Researcher: The surface this nanobody covers is a largely hydrophobic patch of helices and neighbouring loops on an ankyrin repeat protein from Ancylostoma.

The target, possibly one domain of the protein: MVDQQDNNQETPMHLVCHNGYMEAVSLLHEFGARLDILDEEERVSLHRAASEGQTAVVRQLVKWDKRLMVHKDEHGNTPLHLAAEYGKGLCYE

The starting nanobody: EVQLVESGGGLVQAGGSLRLSCVASGIIISKTIMAWYRQPPGNERDWVATIMRERIKYADSVKGRFTVSRDNAKNTLYLQMNSLEPEDTATYYCWDLTRNIWGQGTLVTVSS

The two are predicted to dock like this:
């Protein structure tokens, strides 16, 4: 299935969002990939894109379903929190 | 290391058939989302078909003429191309979607 989870409960969408593979993100969505499946850290694919600073993927996911921006992972972090943390890491180098 | 090697391209007359192969190593094709793309000369790469387990989707331009299949024992993905037209002329690539790994491509030339 398009949303088959691996041993870490990650779907193909989690993986391609983490790595920023925009063409793959679009194709999986056309195949009906859900954006709301949780991995083992209670993260949706948007968390994975945000935590890695994958700006193009983040923008696309939000266009498809902006409600994902308020979803909290197991630590209470939203994708917005993770995107902000990514930006702070770059600034403090 | 993941590698994809396409073969089976060549020159064929319009109306003819070809079967392309993509042999994979470093992955298990039956557990992988795979796709065929093609790049016509001087143009951008176009999606041809995607296979995910038992689900296959085709681009409208190839529906009914092209068929994707797998041989799991050989870890090989196939593209059977029938009723070929000159506009099918392109370099054909197989693609591991989740790893973003492409093969080297195999050239198909369809002459009128």
């Amino acid at each position: 299935m398009v949303d088959q989870q691996d041993n870490n409960q990650e779907t193909p969408m989690h993986l391609v969002c983490h790595n920023g593979y925009m063409e793959a993100v679009s194709l999986l969505h056309e195949f009906g990939a859900r954006l709301d499946i949780l991995d083992e850290e209670e993260r949706v694919s948007l968390h994975r894109a945000a935590s890695e600073g994958q700006t193009a993927v983040v923008r696309q996911l939000v266009k498809w379903d902006k409600r994902l921006m308020v979803h909290k992972d197991e630590h209470g972090n939203t994708p917005l929190h993770l995107a902000a943390e990514y930006g702070k890491g770059l600034c403090y180098e | 290391e993941v590698q994809l090697v396409e073969s089976g391209g060549g020159l064929v007359q319009a109306g003819g058939s070809l079967r392309l192969s993509c042999v994979a190593s470093g992955i298990i094709i039956s557990k992988t989302i795979m796709a065929w793309y093609r790049q016509p000369p001087g143009n951008e790469r176009d999606w041809v078909a995607t296979i995910m387990r038992e689900r296959i989707k085709y681009a409208d331009s190839v529906k009914g003429r092209f068929t994707v299949s797998r041989d799991n024992a050989k870890n090989t993905l196939y593209l059977q191309m029938n009723s070929l037209e000159p506009e099918d002329t392109a370099t054909y690539y197989c693609w591991d979607l989740t790893r973003n790994i492409w093969g080297q491509g195999t050239l198909v030339t369809v002459s009128s």

How do they meet?

Modeller: Structures and binding outcomes here are all computed, with nothing measured. Numbering runs sequentially along each chain, without an antibody scheme. The binder's CDR1 meets target P12, CDR2 covers F31 and the N-terminus, and CDR3 spans P12, Y21, E23, A24, L27 and L28. Framework residues Y37 and W47 reach target E23 and L27, respectively.

Researcher: Does K57→Q + R99→Y in the binder improve complementarity at the interface?

Modeller: No, predicted binding worsens. In the incumbent, our best design so far, K57 lies against target F31 and hydrogen-bonds to the E30 backbone, while R99 grazes target Y21. The candidate cannot be placed reliably, and neither substitution can be blamed alone.

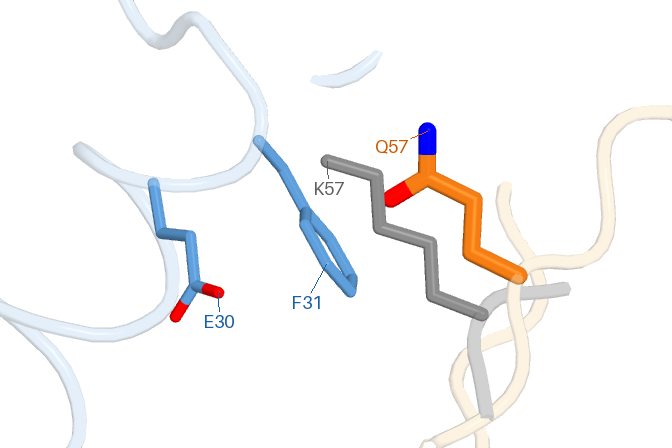
K57→Q is shown by target E30 and F31, with the old side chain gray, the new one orange and target residues blue. These views use one predicted model apiece and draw its polar contacts as dashes; only those that persist from model to model count as bonds in the text.

Researcher: In which direction does I33→V push binding?

Modeller: Downward, by prediction. I33 in CDR1 rests on target P12. Valine is a carbon shorter and may cover that ring less well, though its placement is too uncertain to tell.

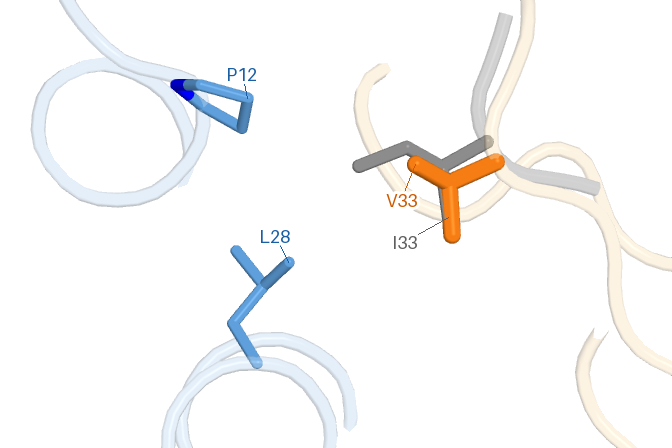
I33→V is shown with target P12 and L28.

Researcher: Would R99→I count as affinity-maturing?

Modeller: No, it erodes predicted affinity. No dependable complex emerges, and this CDR3 arginine's faint contact with target Y21 hardly explains the loss.

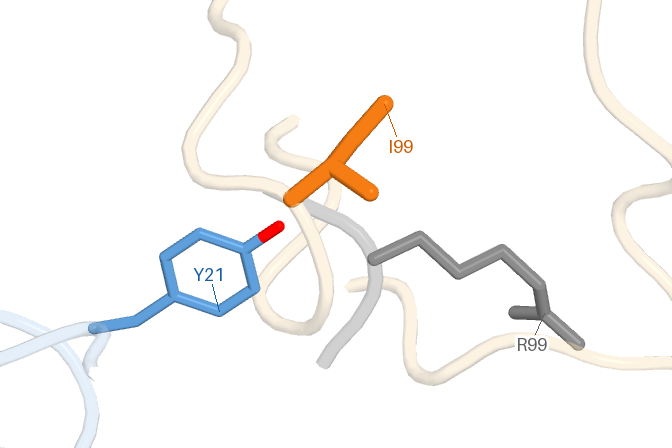
R99→I is shown with target Y21.

Researcher: Give a verdict on T32→A + R55→E: tighter, looser or the same?

Modeller: Tighter, as modelled, so this becomes the incumbent. Position 32 in CDR1 has no persistent target contact either way. In CDR2, R55's hydrogen bond to the target F31 backbone disappears, and glutamate makes no steady replacement. The contacts leave the gain unexplained.

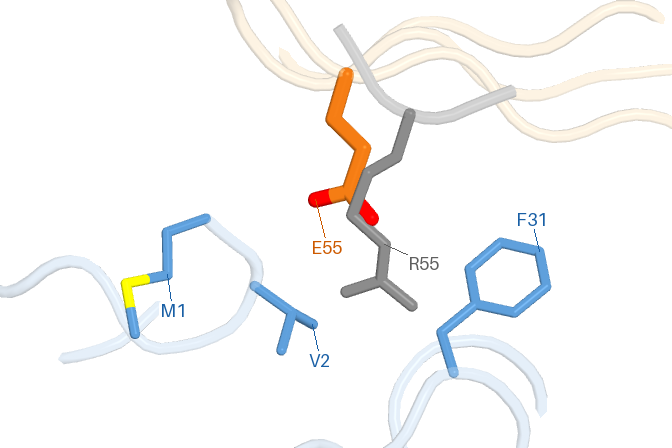
R55→E is shown with target M1, V2 and F31.

Researcher: Does I33→L + T50→Y improve the fit?

Modeller: No, computed binding worsens, with no trustworthy arrangement. The incumbent's I33 meets target P12, and T50 in CDR2 meets target F31. Tyrosine may crowd F31, or leucine's different branching may suit P12 poorly.

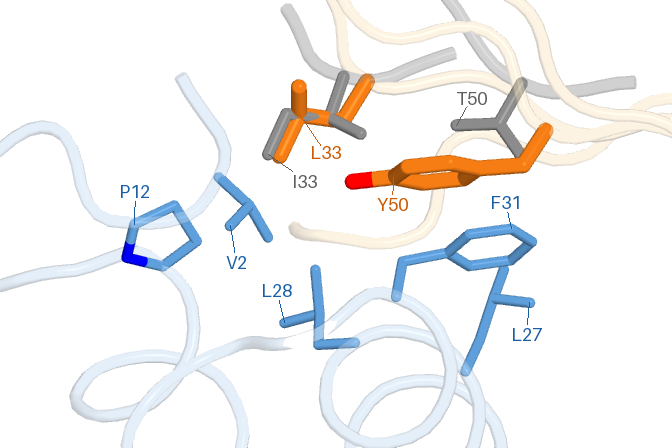
I33→L + T50→Y is shown with target V2, P12, L27, L28 and F31.

Researcher: Which way does R99→G move binding?

Modeller: Downward in the prediction. Glycine, like arginine, only brushes target Y21, but binder Y37 loses its hydrogen bond and packing with target E23. A more flexible CDR3 may disturb the interface beyond the substituted site.

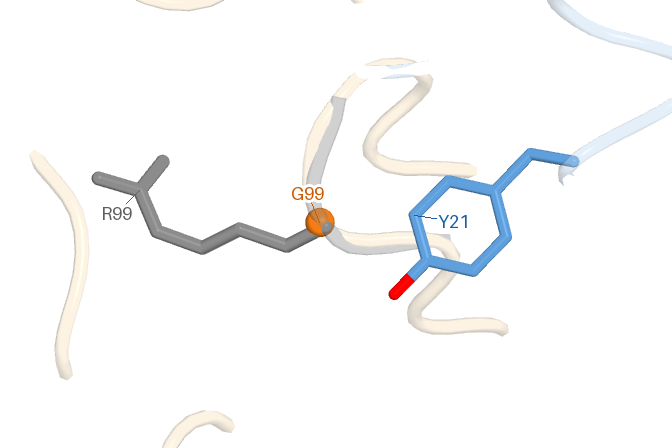
R99→G is shown with target Y21.

Researcher: Would K57→V + W95→F mature affinity?

Modeller: No, predicted affinity falls sharply, and the binding geometry becomes uncertain. Binder K57 lies against target F31, and W95 in CDR3 covers target E23 and A24. Both replacements are smaller, so either might leave surface uncovered.

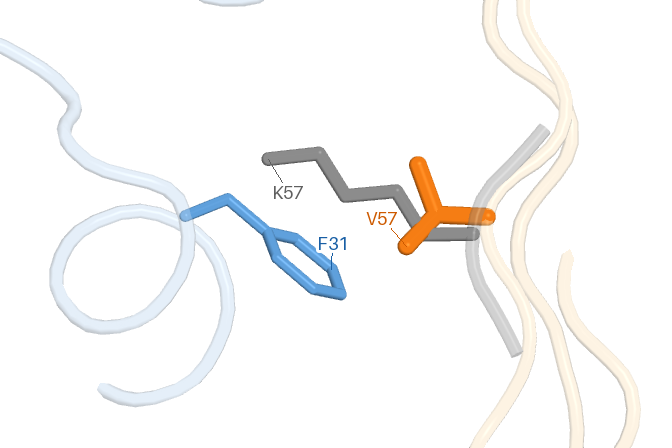
K57→V is shown with target F31.

Researcher: Is binding tighter, looser or the same with E55→F + K57→R?

Modeller: Looser, as computed. Binder E55 has no steady partner here, while K57 contacts target F31. Arginine keeps the positive charge, but its broader tip or the added phenylalanine may fit poorly. Without a reliable structure, that remains conjecture.

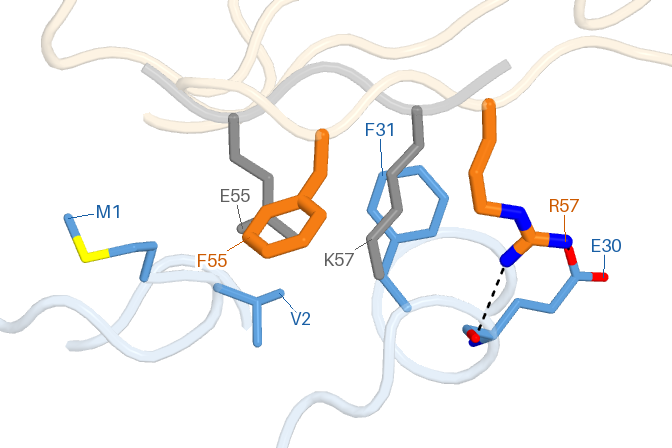
E55→F + K57→R is shown with target M1, V2, E30 and F31.

Researcher: Does M52→V + T98→V improve complementarity?

Modeller: Yes, predicted binding improves, and both are kept. V52 in CDR2 preserves methionine's contacts with target V2 and F31. In CDR3, T98 touches target P12 and V16, whereas V98 touches P12 and L15. Exchanging a hydroxyl for a methyl plausibly suits that nonpolar patch, although the credit belongs to the pair.

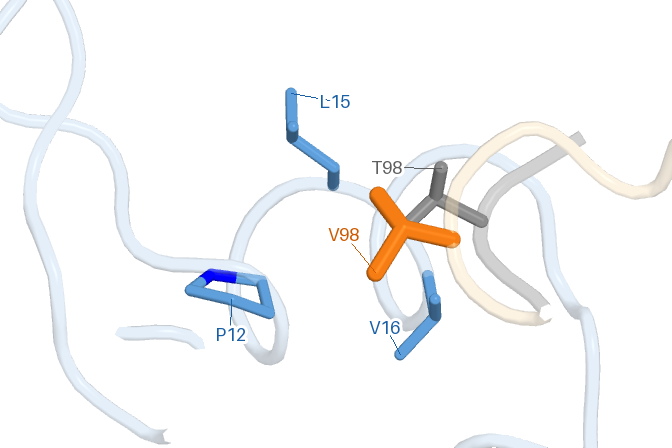
T98→V is shown with target P12, L15 and V16.

Researcher: In which direction does M34→I + R53→G push binding?

Modeller: Upward, by prediction, giving a new incumbent. Position 34 in CDR1 has no lasting target contact before or after, and glycine gives up R53's packing against target M1. The contacts offer no explanation, though the loops might settle more favorably.

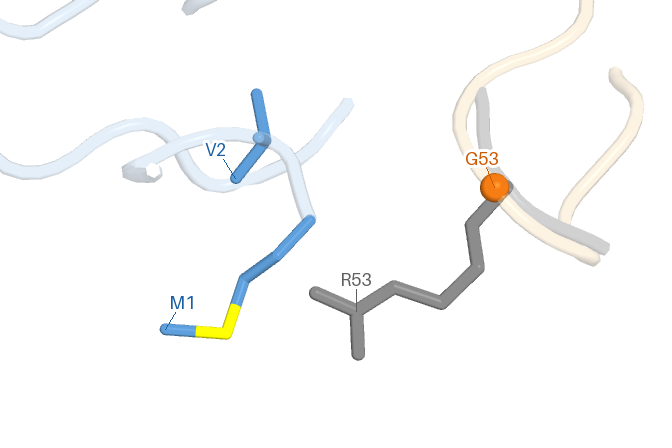
R53→G is shown with target M1 and V2.

Researcher: Would V52→F + K57→D be affinity-maturing?

Modeller: No, it severely erodes modelled affinity and leaves no credible placement. Binder V52 now sits among target M1, V2 and F31, where phenylalanine may be too bulky. Aspartate lacks K57's long reach across target F31 and could be repelled by nearby E30.

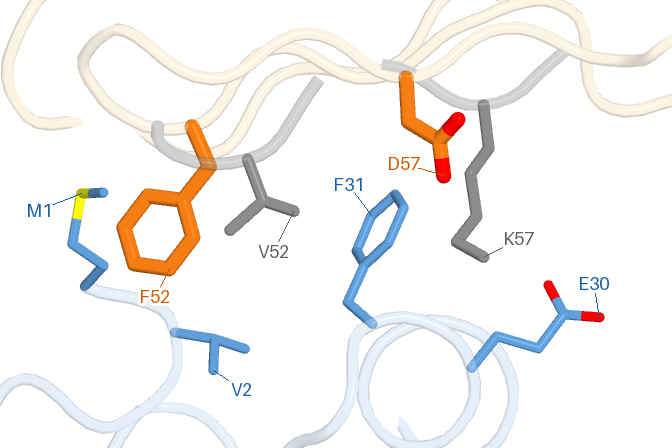
V52→F + K57→D is shown with target M1, V2, E30 and F31.

Researcher: What is the verdict on I33→Y?

Modeller: Tighter in the prediction, and it joins the incumbent. Isoleucine touches target P12 and L28. Tyrosine gives up L28 but keeps P12 and hydrogen-bonds to the M1 backbone, while binder V98 gains target V16. The ring probably preserves nonpolar packing while carrying its hydroxyl to a polar partner.

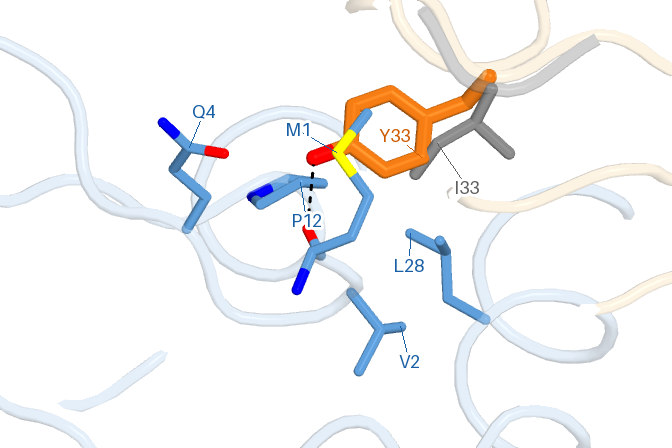
I33→Y is shown with target M1, V2, Q4, P12 and L28.

Researcher: Does V52→M + G53→D make the surfaces more complementary?

Modeller: No, predicted binding worsens greatly. Methionine keeps target F31 but shifts from M1 and V2 to L27 and L28. Aspartate contacts target M1 and hydrogen-bonds to the M1 and V2 backbones. Binder Y33 and K57 also gain contacts, yet V98 loses target P12 and V16. The new interactions may come at the expense of more valuable CDR3 packing.

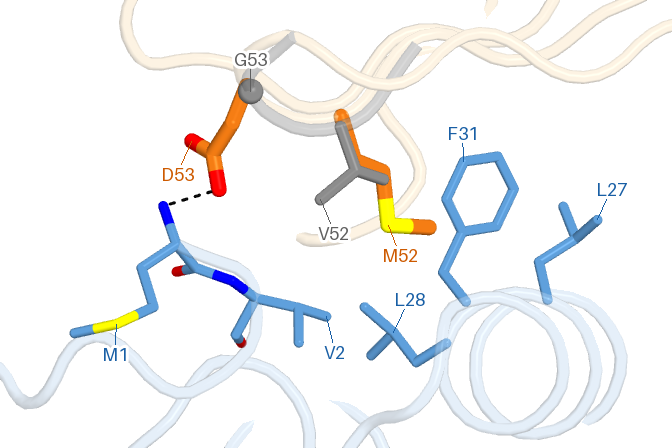
V52→M + G53→D is shown with target M1, V2, L27, L28 and F31.

Researcher: Where does Y33→I + V52→M send binding?

Modeller: Steeply downward, as computed. Methionine touches the same target residues as valine, M1, V2 and F31. Isoleucine retains target P12 but cannot hydrogen-bond to M1. That loss fits tyrosine's earlier benefit, though methionine may contribute too.

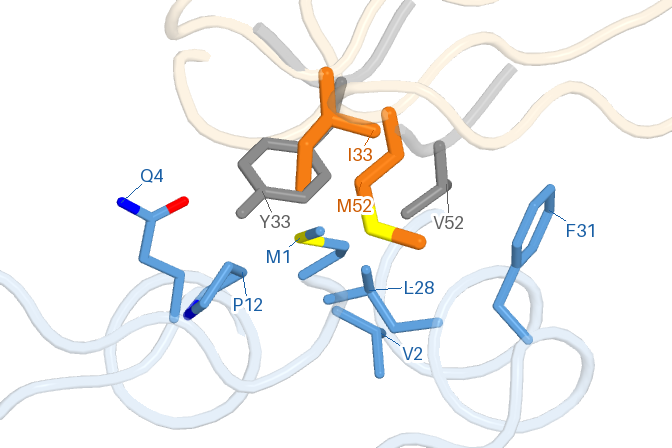
Y33→I + V52→M is shown with target M1, V2, Q4, P12, L28 and F31.

Researcher: Would I56→F + K57→Y mature affinity?

Modeller: No, expected affinity drops a long way. Position 56 in CDR2 loses its glancing contact with target F31. Y57 still meets that ring and binder W47 gains it, but V52 and E55, which touches it in the incumbent, both lose it. The added aromatics may disrupt how CDR2 wraps F31.

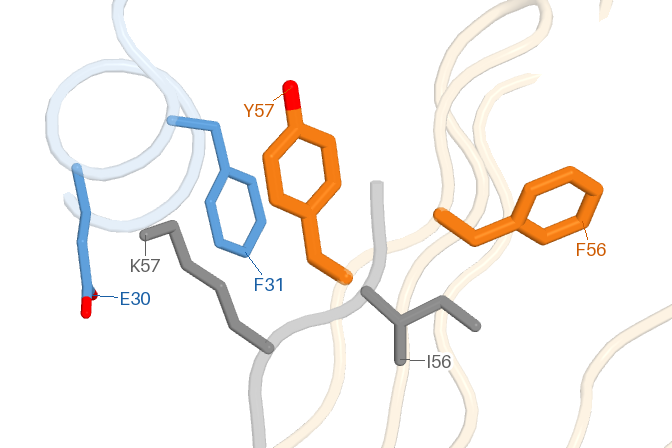
I56→F + K57→Y is shown with target E30 and F31.

Researcher: Tighter, looser or the same for Y33→G?

Modeller: Much looser, by prediction. Removing the side chain removes both the packing against target P12 and the hydrogen bond to M1. As a lone substitution, it strongly suggests that Y33 anchors this region.

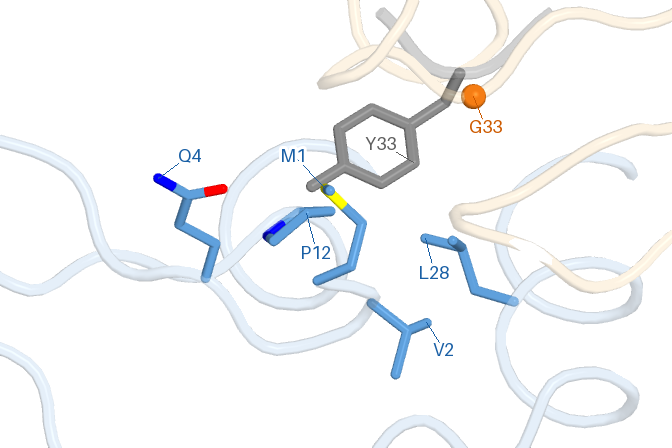
Y33→G is shown with target M1, V2, Q4, P12 and L28.

Researcher: Does V98→I improve the fit?

Modeller: No, modelled binding worsens. Valine reaches target P12, L15 and V16, while isoleucine loses V16 despite being larger. Shape seems to matter here as well as hydrophobicity.

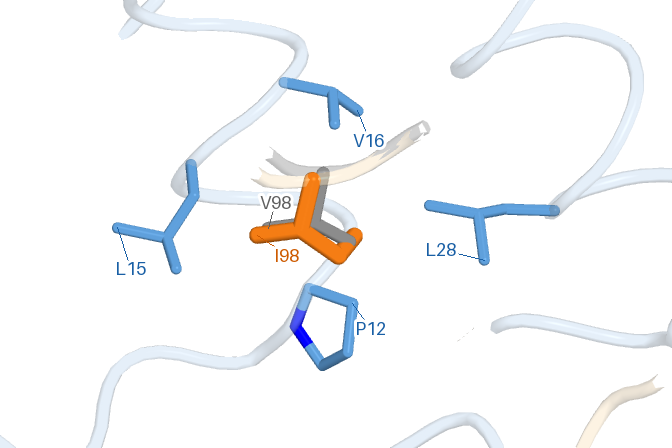
V98→I is shown with target P12, L15, V16 and L28.

Researcher: In which direction does K31→F + L97→Y push binding?

Modeller: Far downward in the prediction. In CDR1, K31 skims target M1, and phenylalanine finds no stable partner. In CDR3, tyrosine keeps leucine's contacts with target A24, L27 and L28. Its bulk and hydroxyl might suit that nonpolar surface poorly, but the contacts do not explain so large a loss or separate the substitutions.

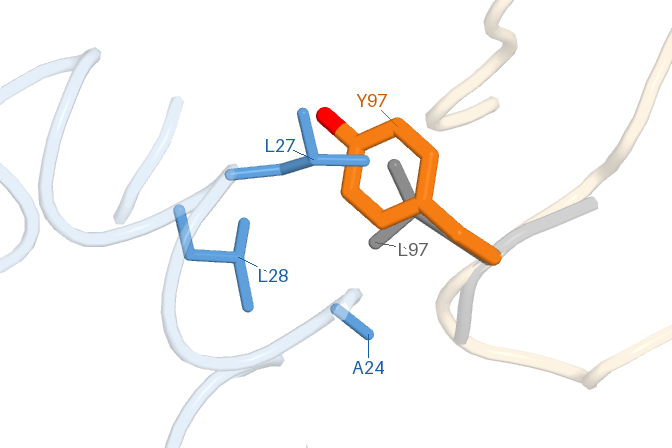
L97→Y is shown with target A24, L27 and L28.

Researcher: Which design is best overall?

Modeller: The incumbent carrying T32→A + I33→Y + M34→I + M52→V + R53→G + R55→E + T98→V. It is predicted to bind far better than the start, with a confidently modelled interface.

Its sequence: EVQLVESGGGLVQAGGSLRLSCVASGIIISKAYIAWYRQPPGNERDWVATIVGEEIKYADSVKGRFTVSRDNAKNTLYLQMNSLEPEDTATYYCWDLVRNIWGQGTLVTVSS

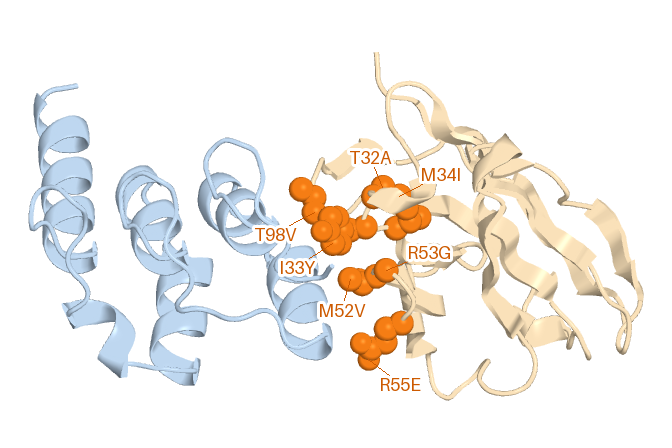
The whole final complex is shown with the target pale blue, the binder pale orange and side chains that differ from the start as orange spheres.

Researcher: What does this target want from a binder?

Modeller: The predictions favor closely fitted nonpolar packing with well-placed polar groups. The clearest preference is tyrosine at binder position 33, covering target P12 and bonding to the M1 backbone. Valine suits position 98, against target P12, L15 and V16. Binder W47, W95 and L97 cover the target helix from E23 to L28, flanked by a salt bridge from binder R45 to target E23 and by N100 against target Y21.

Around target F31, the favored binder residues are compact T50 and V52, with E55 and long-chained K57. Every candidate replacing K57 fares worse, although each carries another substitution too. The predictions also favor keeping R99 despite its marginal contact. They disfavor small side chains at 33, isoleucine at 98 and, on the evidence of paired substitutions only, new aromatics in CDR2 or at 97.